Researcher: The target is a kinase from Chloroflexota, possibly a single domain of it, with this sequence: MRKPLLIIINGLPGVGKTTLAKRLGHDLTLPVLCRDEIIETLFDALDCPTTGRPTTLGHAGFRLLHYCAGQILATGQDLIVEASMTRPALASAEFRQLRQAHDFEPLQISCYADGEVIRQRFLQRAGTSERHDCHRDLEFAAQNYDLFTTGRCEPLDLGGQLIELDTSNFAACDYSGLLHTLRAALIRMAP

The starting minibinder is: GPTIAEVAARATAAAEAVLAAGGQDEAKAAEFNRLLNQLLFLLKDSPNPRSRDLFKIFYEQMDFLVTPEGHARFVVKVLENERERRARGES

Predicted starting complex, target first:
Amino acid sequence: MRKPLLIIINGLPGVGKTTLAKRLGHDLTLPVLCRDEIIETLFDALDCPTTGRPTTLGHAGFRLLHYCAGQILATGQDLIVEASMTRPALASAEFRQLRQAHDFEPLQISCYADGEVIRQRFLQRAGTSERHDCHRDLEFAAQNYDLFTTGRCEPLDLGGQLIELDTSNFAACDYSGLLHTLRAALIRMAP
Amino acid sequence: GPTIAEVAARATAAAEAVLAAGGQDEAKAAEFNRLLNQLLFLLKDSPNPRSRDLFKIFYEQMDFLVTPEGHARFVVKVLENERERRARGES
């Protein structure tokens, strides 16, 4: 079984990482796991509007992300995972545990943007029908006002290739160059 | 190695130092981050179910409160409530 590539897309909420992950998944023909979508699915499956939102929903979402990634990695299949990982020491340890169970080569895409750009994107979608009800966006923005001045998360300590991508202006992003880099990485993993 | 209680006390003190500096002291934030990581790893794998529940509560809020100041405020609040629960004889 060849060693799969695990593409890890990280960044603050509002940076555009979910859009990027889905586009890359389509163009590379790779499975994509988005942690927020797993949380939304759990929220709906547990009937949380009626039964109440569990305080452990975020942790359950991350545990399921790792479980699903492990099942895909076990087949030798490359994949994309996407999440905001704001505690890099903890997330790194959890991905190292995943790697011990199902070996992989990590490649990180660390998305960042101008803090005001992230803030405006985040607030513009808050409360819209496209934003699932399980998210607490207005409370998040009020409690993390200074977050938007940094514009980035620290990368995970996993080794492998690190790509830093400025998403402040999506039209200025070199998507073709990114796609070429990822295809080269996928070819290097071939037996 | 250190107990959860010992690391929790040191993490609380470090969190209070971060808050006293308004979140602007990088050395205090780094020391708090080191102690918080140590505490989280002890809670995560603890044989005590209450400790594992505290880990999940911290995890949920750390996805939500992402700045050092936000983490510090939450850590102080949760650990203070836990000390008060234990003082009342709750497990």

Modeller: All structures and effects on binding here are computed, not measured, and reflect how a structure predictor judges the interface.

Researcher: The first variant combines Y59W and F64Y in the binder's third helix. What happens?

Modeller: The pair is predicted to be harmful, so the starting design remains the current lead. Binder Tyr59 originally rests against target Gly58, His59, Phe62 and Leu90. Binder Phe64 touches target Arg136, Glu139, Phe140 and Gln143, and its backbone hydrogen-bonds to Asn144. Both replacements stay aromatic but add bulk, which may crowd these sites. The variant cannot be placed reliably, and neither mutation can be blamed alone.

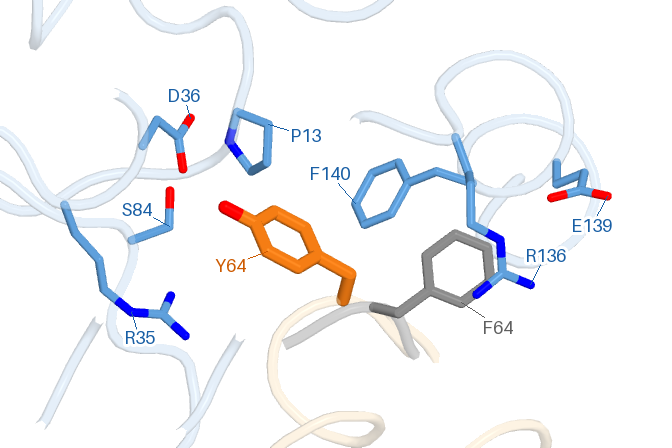
F64Y, overlaid on the earlier pose near target Arg136, Glu139 and Phe140, with the old side chain gray, the new one orange and target residues blue. In every panel, a dashed line is a polar contact in that particular model; the text counts only contacts that most of the models share.

Researcher: What about N37D, in the second helix?

Modeller: It is predicted to be helpful and is carried forward. Binder Asn37 hydrogen-bonds to target Arg87, whereas Asp37 forms a salt bridge with it and also touches target Ala89. Aspartate has nearly the same shape as asparagine, so the benefit plausibly comes from its negative charge meeting the arginine. Elsewhere, binder Asn33 adds a backbone hydrogen bond to Arg87, binder Lys44 meets target Glu94, and binder Glu69 no longer sits near the like charge of target Asp146.

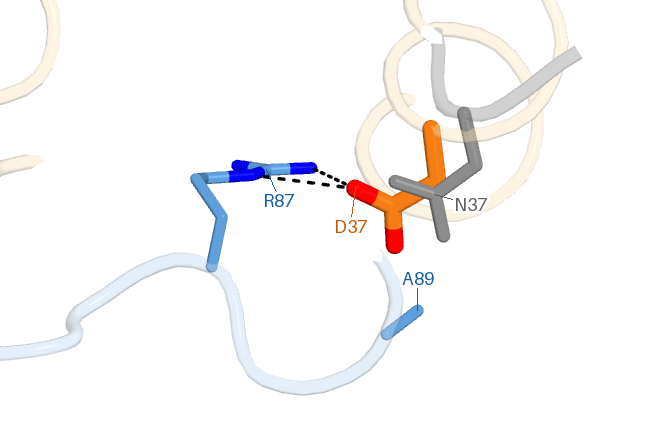
N37D beside target Arg87 and Ala89.

Researcher: How does N33D in the second helix fare with K56M in the third?

Modeller: Together they are predicted to be harmless but no real gain, so neither is kept. Binder Asp33 turns a hydrogen bond with target Arg87 into a salt bridge, and Met56 lies against target Thr56 and His59 as the lysine does. Binder Thr67 gains a hydrogen bond to target Asp146, while binder Lys44 and Glu60 lose touch with target Glu94 and Thr55, respectively. The gains and losses may cancel.

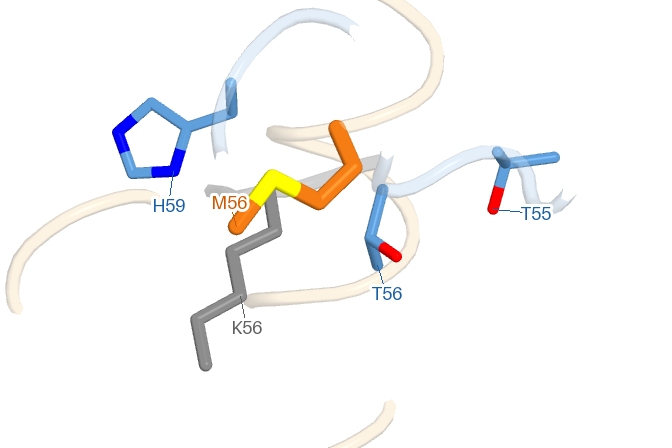
K56M beside target Thr55, Thr56 and His59.

Researcher: And Y59M by itself?

Modeller: That is predicted to be very harmful. Methionine is hydrophobic, but its flexible chain lacks the broad ring that binder Tyr59 sets against target Gly58, His59, Phe62 and Leu90. Losing that flat surface may be the cause, although there is no dependable structure of the variant complex to show it.

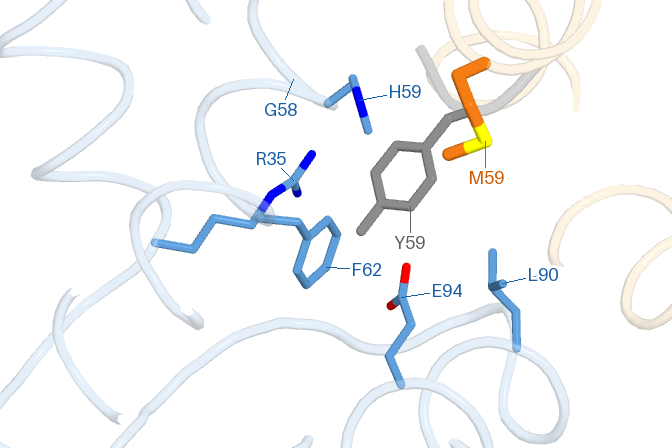
Y59M among target Gly58, His59, Phe62 and Leu90.

Researcher: What does L36Y in the second helix do alongside K56N?

Modeller: This variant is predicted to be strongly harmful, and its position on the target is uncertain. In the current lead, Leu36 leans on target Arg87, and Lys56 lies along target Thr56 and His59. Tyrosine could be too bulky at the first site, or asparagine too short at the second, but their effects cannot be separated.

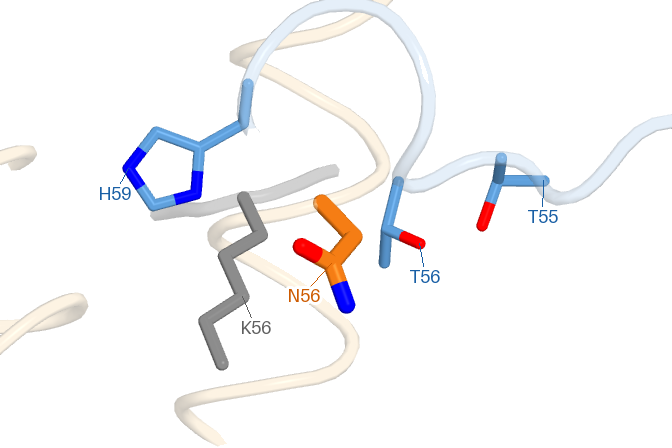
K56N near target Thr55, Thr56 and His59.

Researcher: How does Y59T compare with the current lead?

Modeller: It is predicted to be very harmful, with no trustworthy bound arrangement. Threonine retains a hydroxyl, but is probably too short to cover the target patch around Phe62 and Leu90 as tyrosine does. Its branching next to the backbone also tends to suit helices poorly.

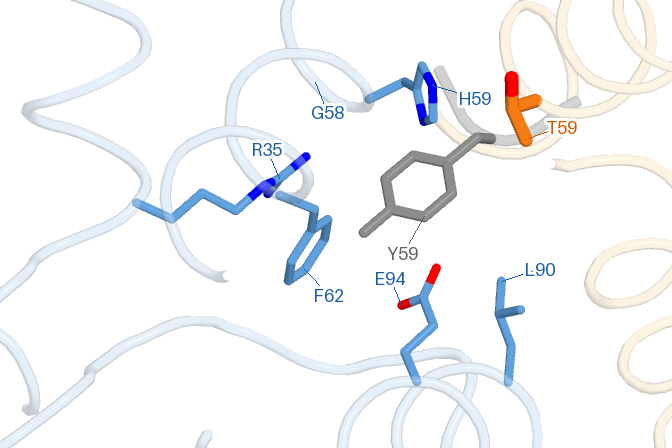
Y59T with target Gly58, His59, Phe62 and Leu90.

Researcher: Suppose L36V is paired with F55H, in the third helix?

Modeller: The combination is predicted to be severely harmful. Binder Phe55 normally covers target His59 and Leu90, and histidine offers a smaller, more polar ring. Valine shortens the side chain that reaches target Arg87. Either mutation could loosen the packing, but the new contacts cannot be read with confidence.

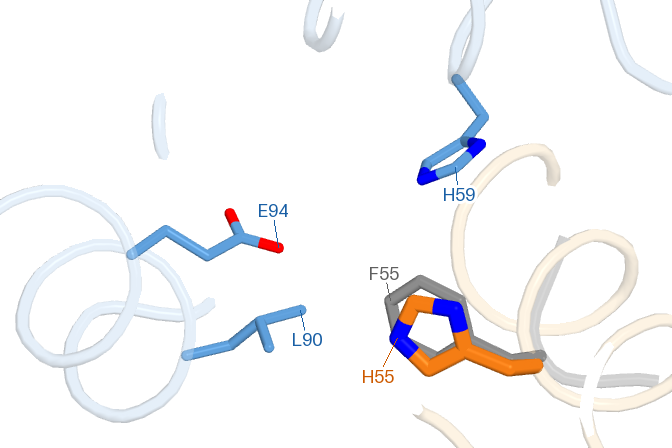
F55H, overlaid on the earlier pose, near target His59, Leu90 and Glu94.

Researcher: What is the call on K44Y, in the second helix?

Modeller: It is predicted to be highly harmful. Binder Lys44 touches target Glu94, and tyrosine puts a rigid, neutral ring in place of a flexible, positive chain near that acid. This may be a poor match, but one modest contact does not really explain so large a loss, and the variant has no reliable placement.

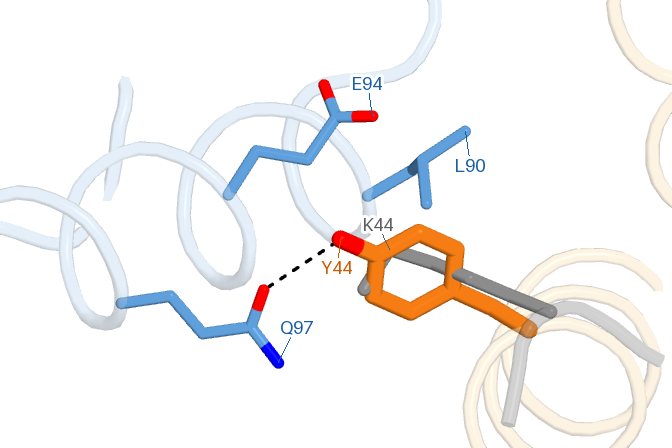
K44Y beside target Leu90, Glu94 and Gln97.

Researcher: And F55H together with F64N?

Modeller: They are predicted to be very harmful, leaving the binding geometry unresolved. The binder gives up both the phenylalanine against target His59 and Leu90 and the one against target Phe140 and its neighbours. Smaller polar residues presumably cover these surfaces poorly. Both variants containing F55H fare badly, but each has a second mutation that could be responsible.

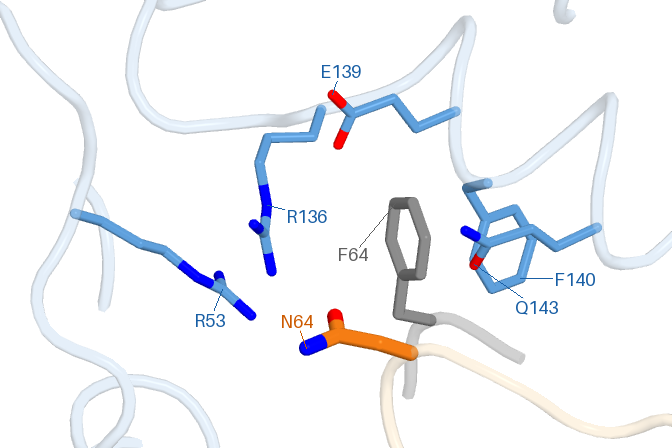
F64N near target Arg136, Glu139, Phe140 and Gln143.

Researcher: What comes of Y59L?

Modeller: Leucine here is predicted to be strongly harmful, and no convincing complex emerges. It is hydrophobic and favors helices, yet those properties seem insufficient against target His59, Phe62 and Leu90. Taken with methionine, threonine and the variant containing tryptophan, this suggests that the site prefers tyrosine's particular size and shape.

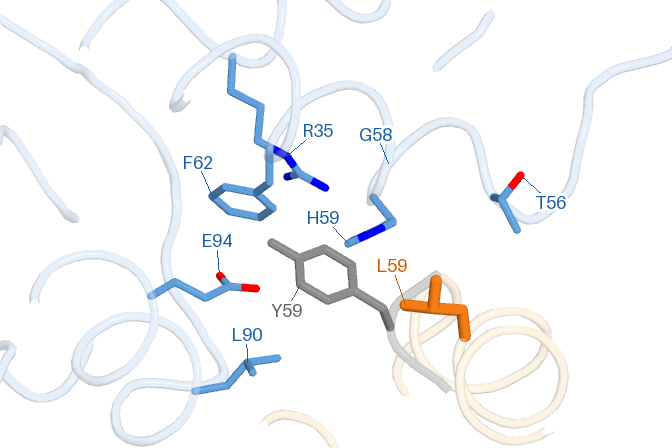
Y59L among target Gly58, His59, Phe62 and Leu90.

Researcher: E69R reverses a charge in the fourth helix. How does it do?

Modeller: It is predicted to be helpful and joins N37D in the current lead. Binder Glu69 has no persistent partner, while Arg69 reaches target Leu147. Arginine's long side chain can lie against a hydrophobic residue, and its positive charge may also suit nearby target Asp146, although no salt bridge appears in this variant.

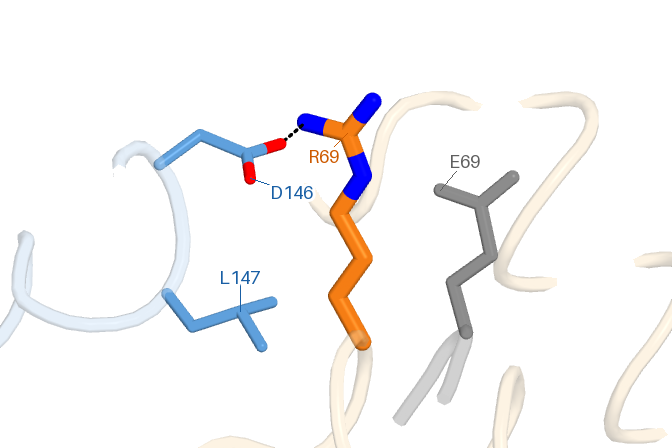
E69R beside target Asp146 and Leu147.

Researcher: What about E60D in the third helix with H71Q in the fourth?

Modeller: The pair is predicted to be helpful, and both are kept. Binder Asp60 preserves the glutamate's contacts with the target: a salt bridge to Arg53, packing against Thr55 and a hydrogen bond to the Gly58 backbone. Binder Gln71 retains histidine's hydrogen bond to target Arg87 but loses its packing against Thr86 and Arg87. Binder Asp37 also stops touching target Ala89. These contacts do not explain the gain, and neither mutation can take sole credit.

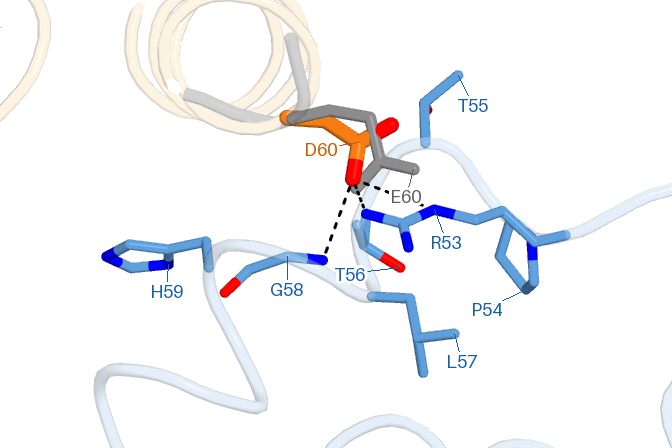
E60D near target Arg53, Thr55 and Gly58.

Researcher: What if that position then changes again, with D60Y?

Modeller: This is predicted to be harmful, so Asp60 stays. Tyrosine still rests against target Arg53 and Thr55, but the salt bridge and the hydrogen bond to the Gly58 backbone disappear. Since glutamate and aspartate both make those bonds, the site appears to favor a carboxylate over extra bulk.

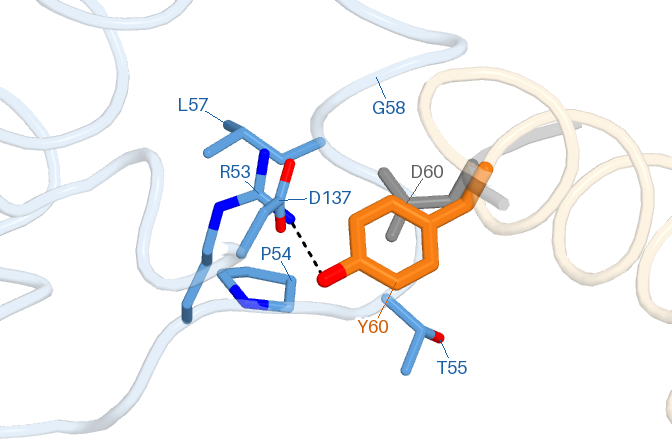
D60Y with target Arg53, Thr55 and Gly58.

Researcher: How does F55D turn out?

Modeller: It is predicted to be very harmful. Binder Asp55 hydrogen-bonds to target His59, but the ring's packing against His59 and Leu90 is gone. Meanwhile, binder Lys44 gains a salt bridge to target Glu94, and binder Thr67 loses contact with target Asp146. The new polar bonds apparently cannot make up for replacing hydrophobic cover with a charge.

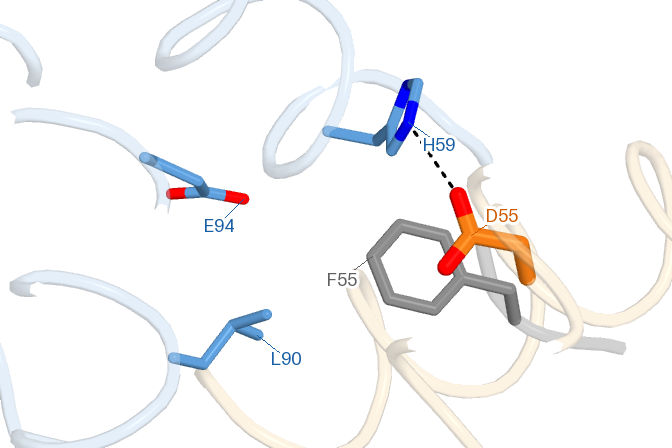
F55D beside target His59, Leu90 and Glu94.

Researcher: And D63G, which removes a side chain from the third helix?

Modeller: That is predicted to be harmless, about level with the current lead, and it is not adopted. Binder Asp63 forms a salt bridge with target Arg35, while glycine makes no lasting contact. The bridge seems to add little overall, perhaps because pairing the charges barely repays their lost contact with water.

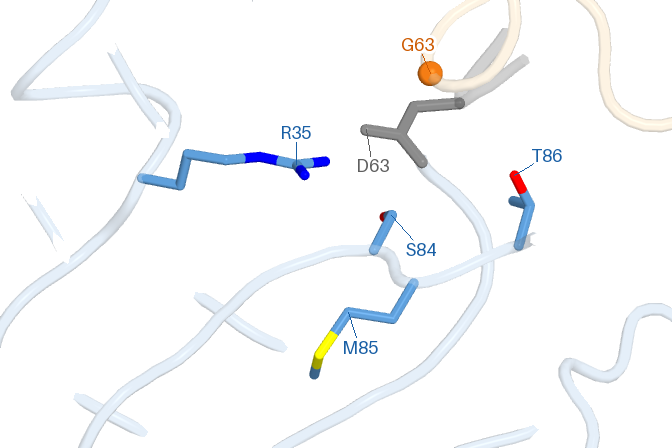
D63G near target Arg35, Ser84, Met85 and Thr86.

Researcher: What does R69D do?

Modeller: It is predicted to be severely harmful. In the current lead, Arg69 now forms a salt bridge with target Asp146. Asp69 finds no stable partner, and binder Thr67 loses its contact with target Leu147. Exchanging attraction for possible repulsion is a likely reason, consistent with arginine also outperforming glutamate here.

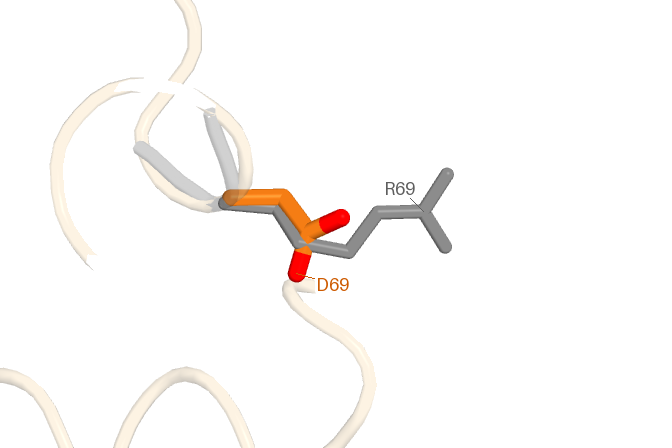
R69D, with the old binder overlaid on the new pose and no target residue near enough to draw.

Researcher: Which design is best overall?

Modeller: The one carrying N37D, E60D, E69R and H71Q. Its interface is confidently modelled and predicted to be far better than the starting one. Its sequence is: GPTIAEVAARATAAAEAVLAAGGQDEAKAAEFNRLLDQLLFLLKDSPNPRSRDLFKIFYDQMDFLVTPRGQARFVVKVLENERERRARGES

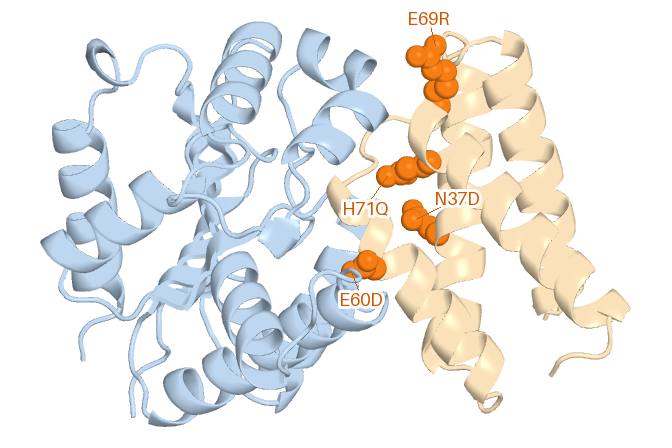
The final complex, with the target pale blue, the binder pale orange and side chains that differ from the start as orange spheres.

Researcher: What does this target want from a binder?

Modeller: The predictions favor aromatic packing supported by well-matched charges. Binder Phe55 and Tyr59 cover the target surface around His59 and Leu90, and every variant altering either fares worse. Binder Phe64 against target Phe140, and Leu36 against target Arg87, also look worth keeping, though that evidence comes only from paired mutations.

Among the binder's polar positions, the predictions favor aspartate at 37 for target Arg87, a carboxylate at 60 for target Arg53 and the Gly58 backbone, and arginine at 69 near target Asp146 and Leu147. Binder Gln71, hydrogen-bonded to Arg87, is favored in combination with Asp60, while Asp63 appears dispensable. They argue against non-aromatic replacements at 59, an acid at 55 or 69, and tyrosine at 44 or 60.